# Side-chain recognition between a minibinder and an Fe-S hydrogenase component

The target was Fe-S-cluster-containing hydrogenase component 2 from Bacillota, and the binder was a helical miniprotein of 75 residues.

Target sequence: MIPGVVKVLTNARACQGCRACEAVCSLKHYGVVNPNATGVKITEGKAPGKFAQTICQQCIDMPCAAVCPVEAIQKDGFTGAVAILDTCTGCGACVEACPIHAIRMADVADQVRAIKCDLCGGIPECVAICPRQALSW

Starting binder sequence: QEELKRIKKRNYKLILEHFKFAKEQFRKLDKLDEDSEEYDELFEYYFKELRKFEYKDAKLREEYEEEVVKLKAQN

A model of the two together, with the target as the first chain:
Amino acid sequence: MIPGVVKVLTNARACQGCRACEAVCSLKHYGVVNPNATGVKITEGKAPGKFAQTICQQCIDMPCAAVCPVEAIQKDGFTGAVAILDTCTGCGACVEACPIHAIRMADVADQVRAIKCDLCGGIPECVAICPRQALSW
Amino acid sequence: QEELKRIKKRNYKLILEHFKFAKEQFRKLDKLDEDSEEYDELFEYYFKELRKFEYKDAKLREEYEEEVVKLKAQN
Repeated sequence: MIPGVVKVLTNARACQGCRACEAVCSLKHYGVVNPNATGVKITEGKAPGKFAQTICQQCIDMPCAAVCPVEAIQKDGFTGAVAILDTCTGCGACVEACPIHAIRMADVADQVRAIKCDLCGGIPECVAICPRQALSW
Repeated sequence: QEELKRIKKRNYKLILEHFKFAKEQFRKLDKLDEDSEEYDELFEYYFKELRKFEYKDAKLREEYEEEVVKLKAQN
């Protein structure tokens, strides 16, 4: 039995906004640091010096997959991660369908595609790099 | 292909510098009273230095994109 759902958890109180998690995410997935092509996004919170972390929560009901016209969003049977495959056409429907807005569109290698966390195949780099342990899994 | 790998390696080294810098500053901030002038000054310094890392990342991305254009033009 696998207890719980595998996903990256956030602790906004611990985050100090360094954005190293964004840097390593894009580098790992796309070969260069690109703040537009990250599965984790750091935004300024309600108070100065406070930050919010947005990252896909690996929803069981997969609302992003339900609206994908080319079925590019599929669940990996081993990791349980909901991943956007290379068949993505860049239509943007999943961005609107995500209830927490954890999906974004970015131009990567001259192809616009949807970007979201896929758990890095089981070892999330953003968790490993966070100096405040504001991300866990 | 070799130049893209070299740029990626440089970018990774910059991420490691970014991480080490952030970790050290957070350790210093944790020792200060959040309401103190010293805390505010260090946080301002920290934020200013983070923008320098963001700038360096952007410069490496420009180099990466220029190299991709060169490779496509060779075809």

The site on the target combined a hydrophobic helical patch (A20, A23, V24, L27 and I129) with loops around Q16–C18, G31–N34 and P131–R132. Two binder helices lay against it. All structures and binding outcomes here came from computation, not from experiment. Each design was made from, and compared with, the best one so far, called the working design.

## Design 1: K8W and N11V

In the binder's first helix, K8 lay against target L27 and G31, while N11 touched target L27 and V33 and hydrogen-bonded to the V33 backbone. With K8W and N11V together, the design ranked far worse. No reliable binding arrangement emerged. Valine's side chain cannot form a hydrogen bond and tryptophan adds bulk, so either replacement could have been responsible.

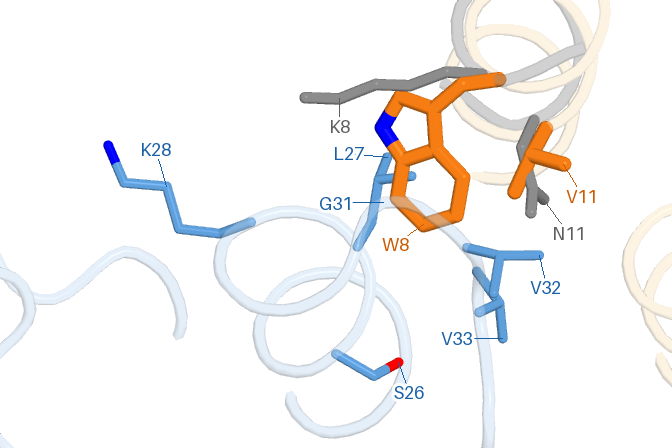
K8W and N11V overlaid on the earlier pose, with old side chains in gray, new ones in orange and target residues, including L27, G31 and V33, in blue. Dashes in these pictures mark polar contacts in a single prediction; the description keeps to bonds found in a majority of the models.

## Design 2: Y46R and E54W

Y46R and E54W altered the second helix. Binder Y46 had rested on target C18 and hydrogen-bonded to the Q16 and C18 backbone, whereas binder E54 only grazed target R19. The pair was predicted to weaken binding. The new contacts were uncertain. Losing the tyrosine's fit against the loop was a plausible cause, though E54W may have contributed.

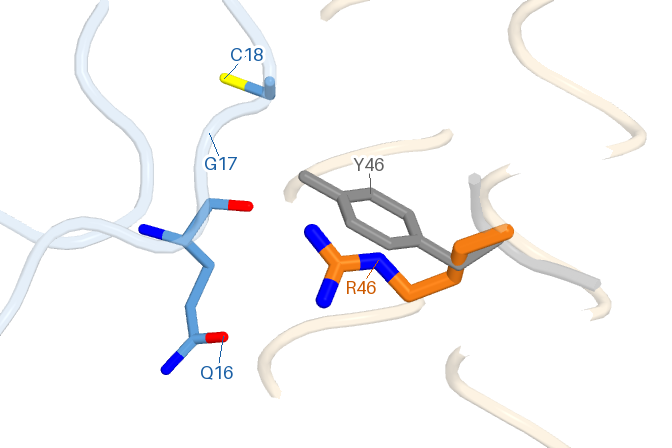
Y46R overlaid on the earlier pose, beside target Q16, G17 and C18.

## Design 3: N11Q and F26H

N11Q lengthened the binder amide that bonded to the target V33 backbone, and F26H changed a first-helix ring nestled among target Q16, C18, P131 and R132. The modelled interaction became much weaker, and the binder could not be placed reliably. A displaced amide, a more polar ring or both might have accounted for this.

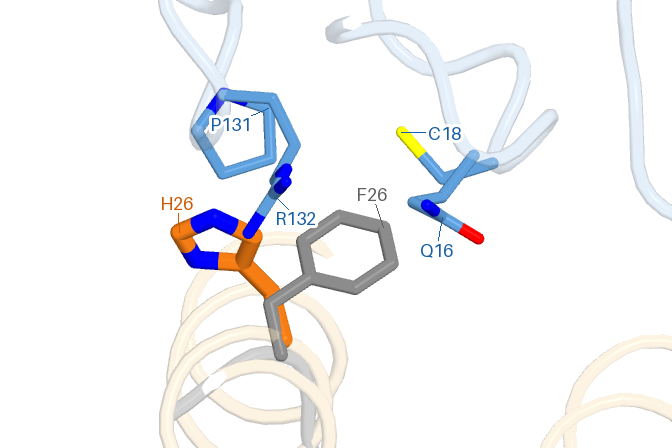
F26H overlaid on the earlier pose, among target Q16, C18, P131 and R132.

## Design 4: R61N

From the binder's second helix, R61 reached along target V32 and N34 and hydrogen-bonded to the V33 backbone. R61N was expected to hurt binding severely. It yielded no dependable structure of the complex, but asparagine was probably too short to reach the loop as arginine had.

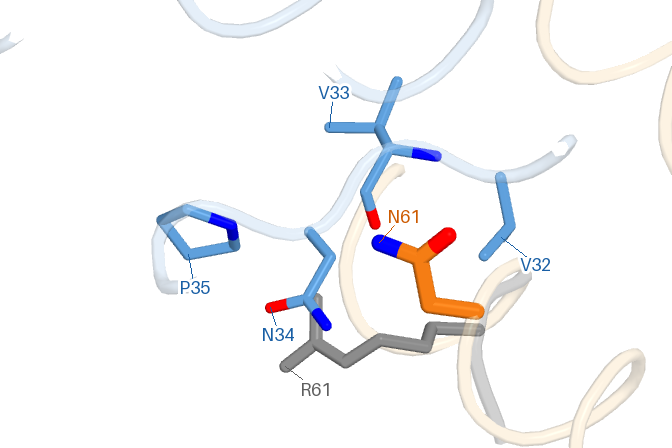
R61N overlaid on the earlier pose, next to target V32, V33, N34 and P35.

## Design 5: I15W

I15W enlarged a first-helix residue seated in the target's hydrophobic patch, among A23, V24, L27, V33 and I129. This design was predicted to bind far more weakly, and its position on the target was unresolved. Since tryptophan is also hydrophobic, the likely difficulty was fitting its broad ring into a space suited to isoleucine.

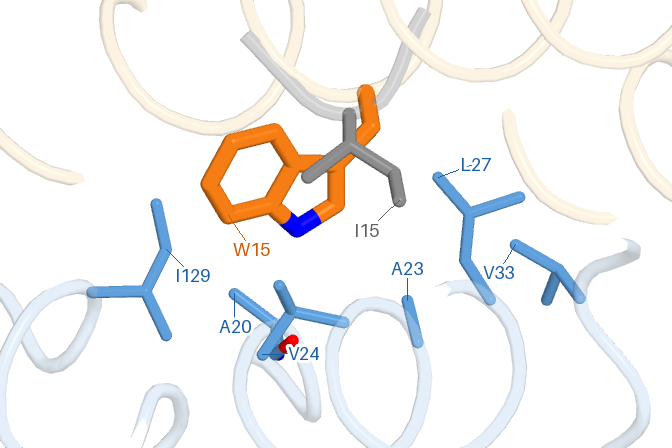
I15W overlaid on the earlier pose, among target A23, V24, L27, V33 and I129.

## Design 6: F26N and K72R

F26N removed the binder ring that met target Q16, C18, P131 and R132. K72R changed a lysine late in the second helix that formed a salt bridge with target D110. The combination ranked far worse and gave no trustworthy geometry. Because arginine kept the positive charge, the lost ring seemed the likelier cause, although the effects were not separated.

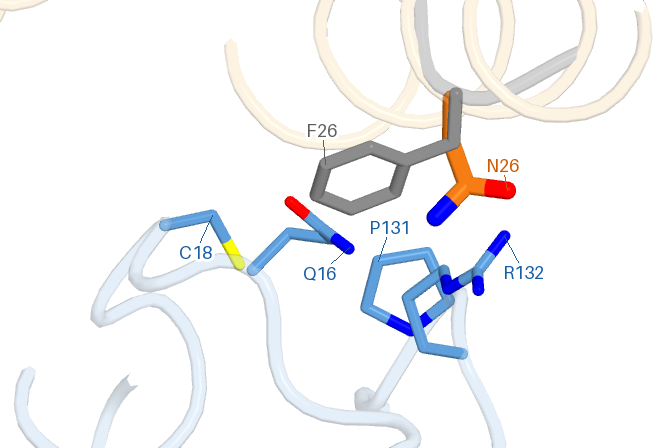
F26N overlaid on the earlier pose, with target Q16, C18, P131 and R132.

## Design 7: Y12N and D30E

On the binder's first helix, Y12 leaned on target L27 and D30 formed a salt bridge with target R132. Y12N and D30E together were predicted to weaken binding greatly. No contacts could be assigned with confidence. Asparagine may have left the leucine uncovered, or the longer glutamate may have misaligned the charge pair.

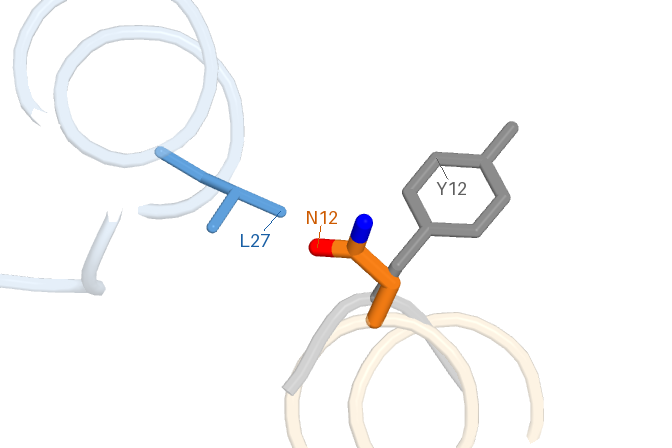
Y12N overlaid on the earlier pose, beside target L27.

## Design 8: K8L

K8L put leucine in place of the binder lysine lying against target L27 and G31. The ranking was essentially unchanged, and the starting sequence remained the working design. However, the binder adopted a different pose, with L8 against target I2 and F78. The similar rank therefore said little about how leucine suited the original site.

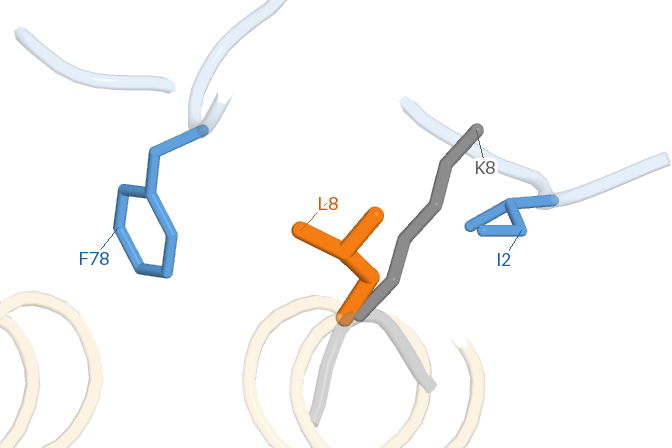
K8L with the old binder overlaid on the new pose, near target I2 and F78.

## Design 9: F19H

Binder F19, in the first helix, made nonpolar contact with target I129 and P131. With F19H the modelled interaction became stronger, and this became the working design. Histidine preserved those contacts and added a hydrogen bond to the I129 backbone. The gain probably came from a ring that could both cover the surface and satisfy a polar backbone group.

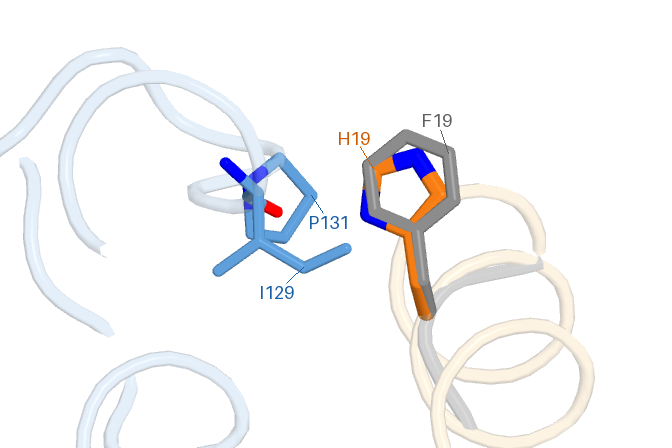
F19H beside target I129 and P131.

## Design 10: R61Q

In the new working design, binder R61 still lay along target V32 and N34. The replacement R61Q ranked far worse, leaving the binding geometry in doubt. Glutamine is longer than the asparagine tried earlier, but it still lacked arginine's reach and charged guanidinium group, either of which may have mattered.

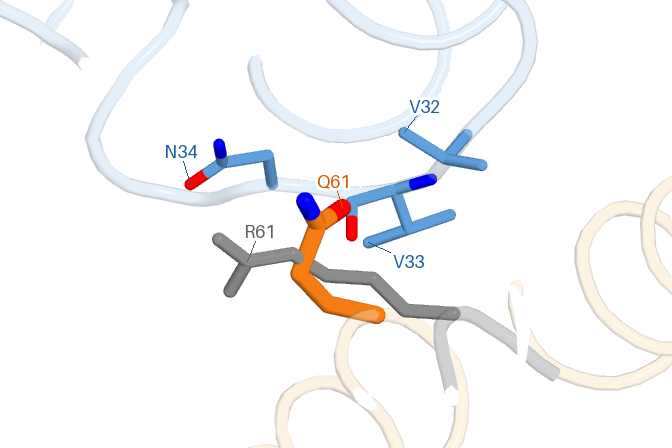
R61Q beside target V32, V33 and N34.

## Design 11: N11I

N11I changed only the binder asparagine that touched target L27 and V33 and bonded to the V33 backbone. Much weaker binding was predicted, with no well-defined placement. Although the neighbours were hydrophobic, a branched nonpolar side chain apparently could not make up for the amide's hydrogen bond and fit.

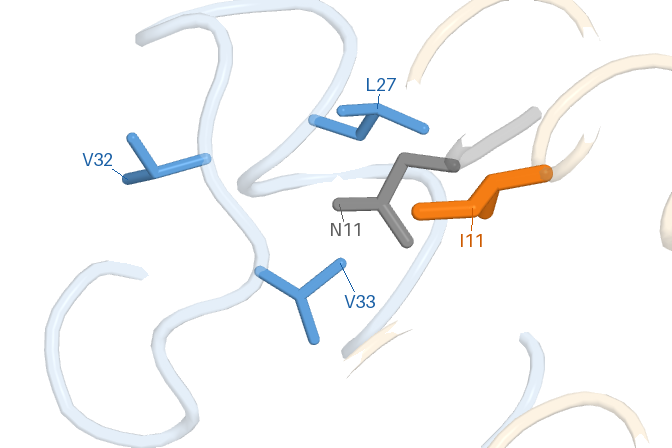
N11I beside target L27, V32 and V33.

## Design 12: N11F

N11F placed an aromatic ring at the same binder position, where asparagine had met target L27 and V33. It was expected to hurt binding badly, and the complex was again poorly defined. Together with the earlier replacements, this suggested a need for a short hydrogen-bonding side chain, although valine and glutamine had been tried only alongside other changes.

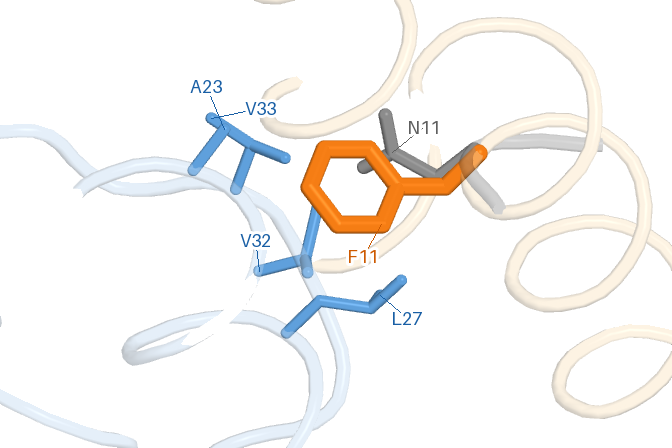
N11F overlaid on the earlier pose, near target A23, L27, V32 and V33.

## Design 13: F47M

F47M replaced a ring in the binder's second helix that rested against F51, on a target strand. The design was predicted to bind more tightly, so M47 joined H19 in the working design. Methionine kept the F51 contact, while binder F43 gained contact with target G49 and binder Y46 with target Q16. Its flexible chain may have let these neighbouring rings settle closer.

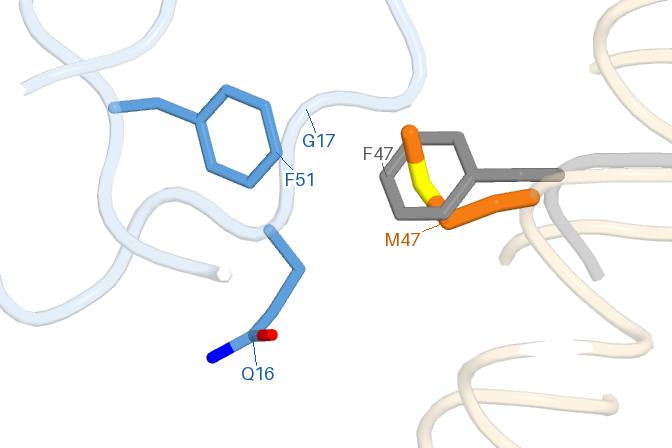
F47M with target Q16, G17 and F51.

## Design 14: L50R

Binder L50, about a helical turn further along, touched target C18. L50R made the modelled interaction far weaker, and no credible arrangement was obtained. A long, positive side chain may have crowded the loop or been repelled by nearby target R19.

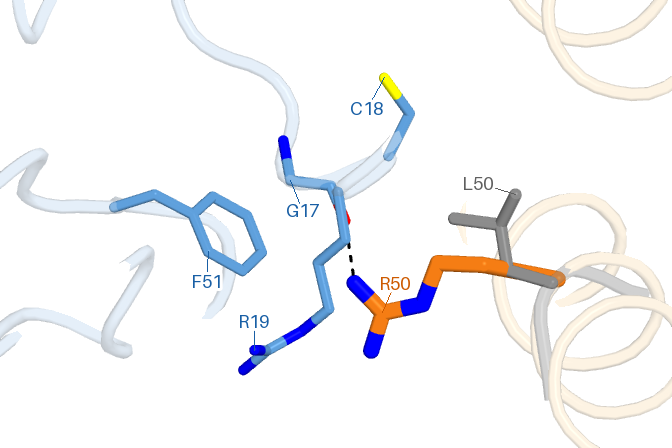
L50R near target G17, C18, R19 and F51.

## Design 15: F26Q

F26Q, made alone, replaced the binder ring lying between the target's Q16–C18 and P131–R132 loops. The design ranked far worse. Its contacts could not be established, but a flexible amide was presumably a poor substitute for a broad nonpolar face. That reading also fitted the paired designs carrying histidine or asparagine here.

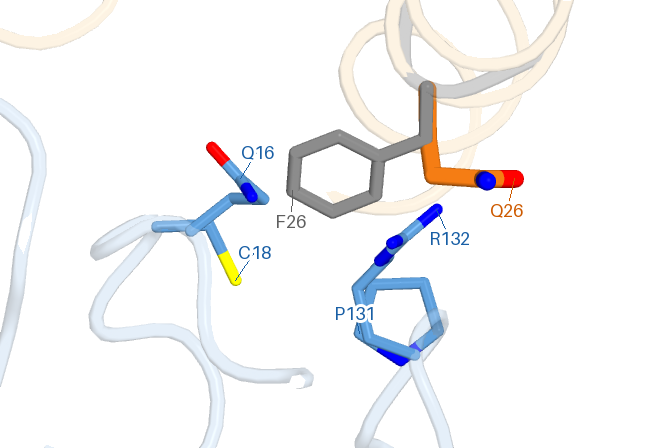
F26Q overlaid on the earlier pose, among target Q16, C18, P131 and R132.

## Design 16: H19K

Binder H19 touched target I129 and P131 and hydrogen-bonded to the I129 backbone. H19K was predicted to weaken binding. Lysine still touched both residues but lost the hydrogen bond. Elsewhere, binder F26 and Y46 lost packing against target C18 and Q16, respectively, while binder Y64 gained contact with target G31. Histidine's advantage thus seemed to depend on the placement of its polar group.

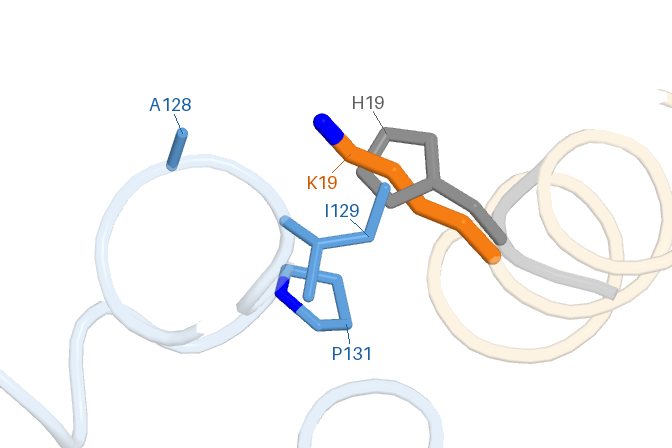
H19K beside target A128, I129 and P131.

## Design 17: R61H

R61H replaced the binder arginine that, in this working design, contacted target V32 and N34 and bonded to the V33 backbone. The result was predicted to bind much more weakly and had no settled placement. Like both amides tried here, histidine probably lacked the length or charge to engage this loop.

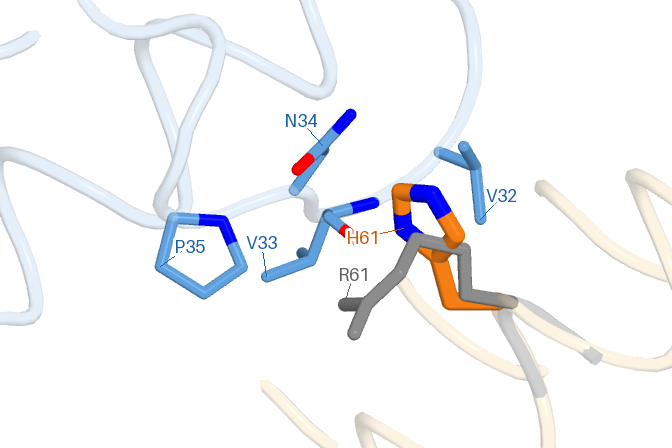
R61H overlaid on the earlier pose, next to target V32, V33, N34 and P35.

## Design 18: L50N and L60I

L50N and L60I changed two second-helix leucines, the first in contact with target C18 and the second only brushing target V32. The design ranked better, and both replacements were kept.

Binder N50 made only marginal contact with target G17 and C18, as did binder I60 with target V32. Further away, binder Y64 gained contact with target G31 and a hydrogen bond to the target Y30 backbone, and binder K72 bonded to the target A109 backbone. Binder H18 lost its bond to target C18 and its contact with A20, and binder A22 lost contact with C18. A small shift of the binder may have been responsible, but the local contacts did not explain the gain, and neither replacement could be credited alone.

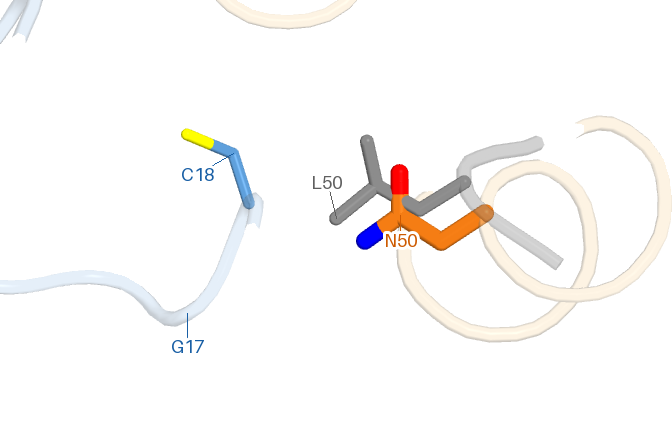
L50N beside target G17 and C18.

## What the target wanted from a binder

The best design overall was design 18, which carried F19H, F47M, L50N and L60I. It ranked far better than the start, and its interface was predicted with confidence.

Final binder sequence: QEELKRIKKRNYKLILEHHKFAKEQFRKLDKLDEDSEEYDELFEYYMKENRKFEYKDAKIREEYEEEVVKLKAQN

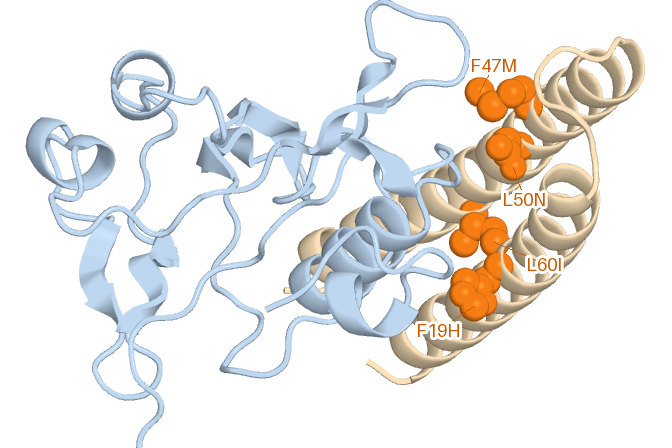
The whole final complex, with the target in pale blue, the binder in pale orange and the side chains changed from the start as orange spheres.

The predictions favored well-fitted nonpolar contacts surrounded by hydrogen bonds to the target's backbone. On the binder, the nonpolar part called for a compact aliphatic I15 in the helical patch, an aromatic F26 between the loops and a flexible M47 against target F51. The backbone bonds favored a short amide at binder position 11 and a long arginine at 61, both directed at target V33, and histidine at 19 for target I129. Binder Y46 at the target's Q16–C18 loop, Y12 on target L27 and D30 opposite target R132 also appeared worth keeping, though each was changed only in a pair.

The predictions disfavored tryptophan at binder position 15, nonpolar residues at 11, polar ones at 26, shorter ones at 61 and lysine in place of H19. Position 50 accommodated leucine or, alongside L60I, asparagine, whereas arginine there was expected to hurt greatly.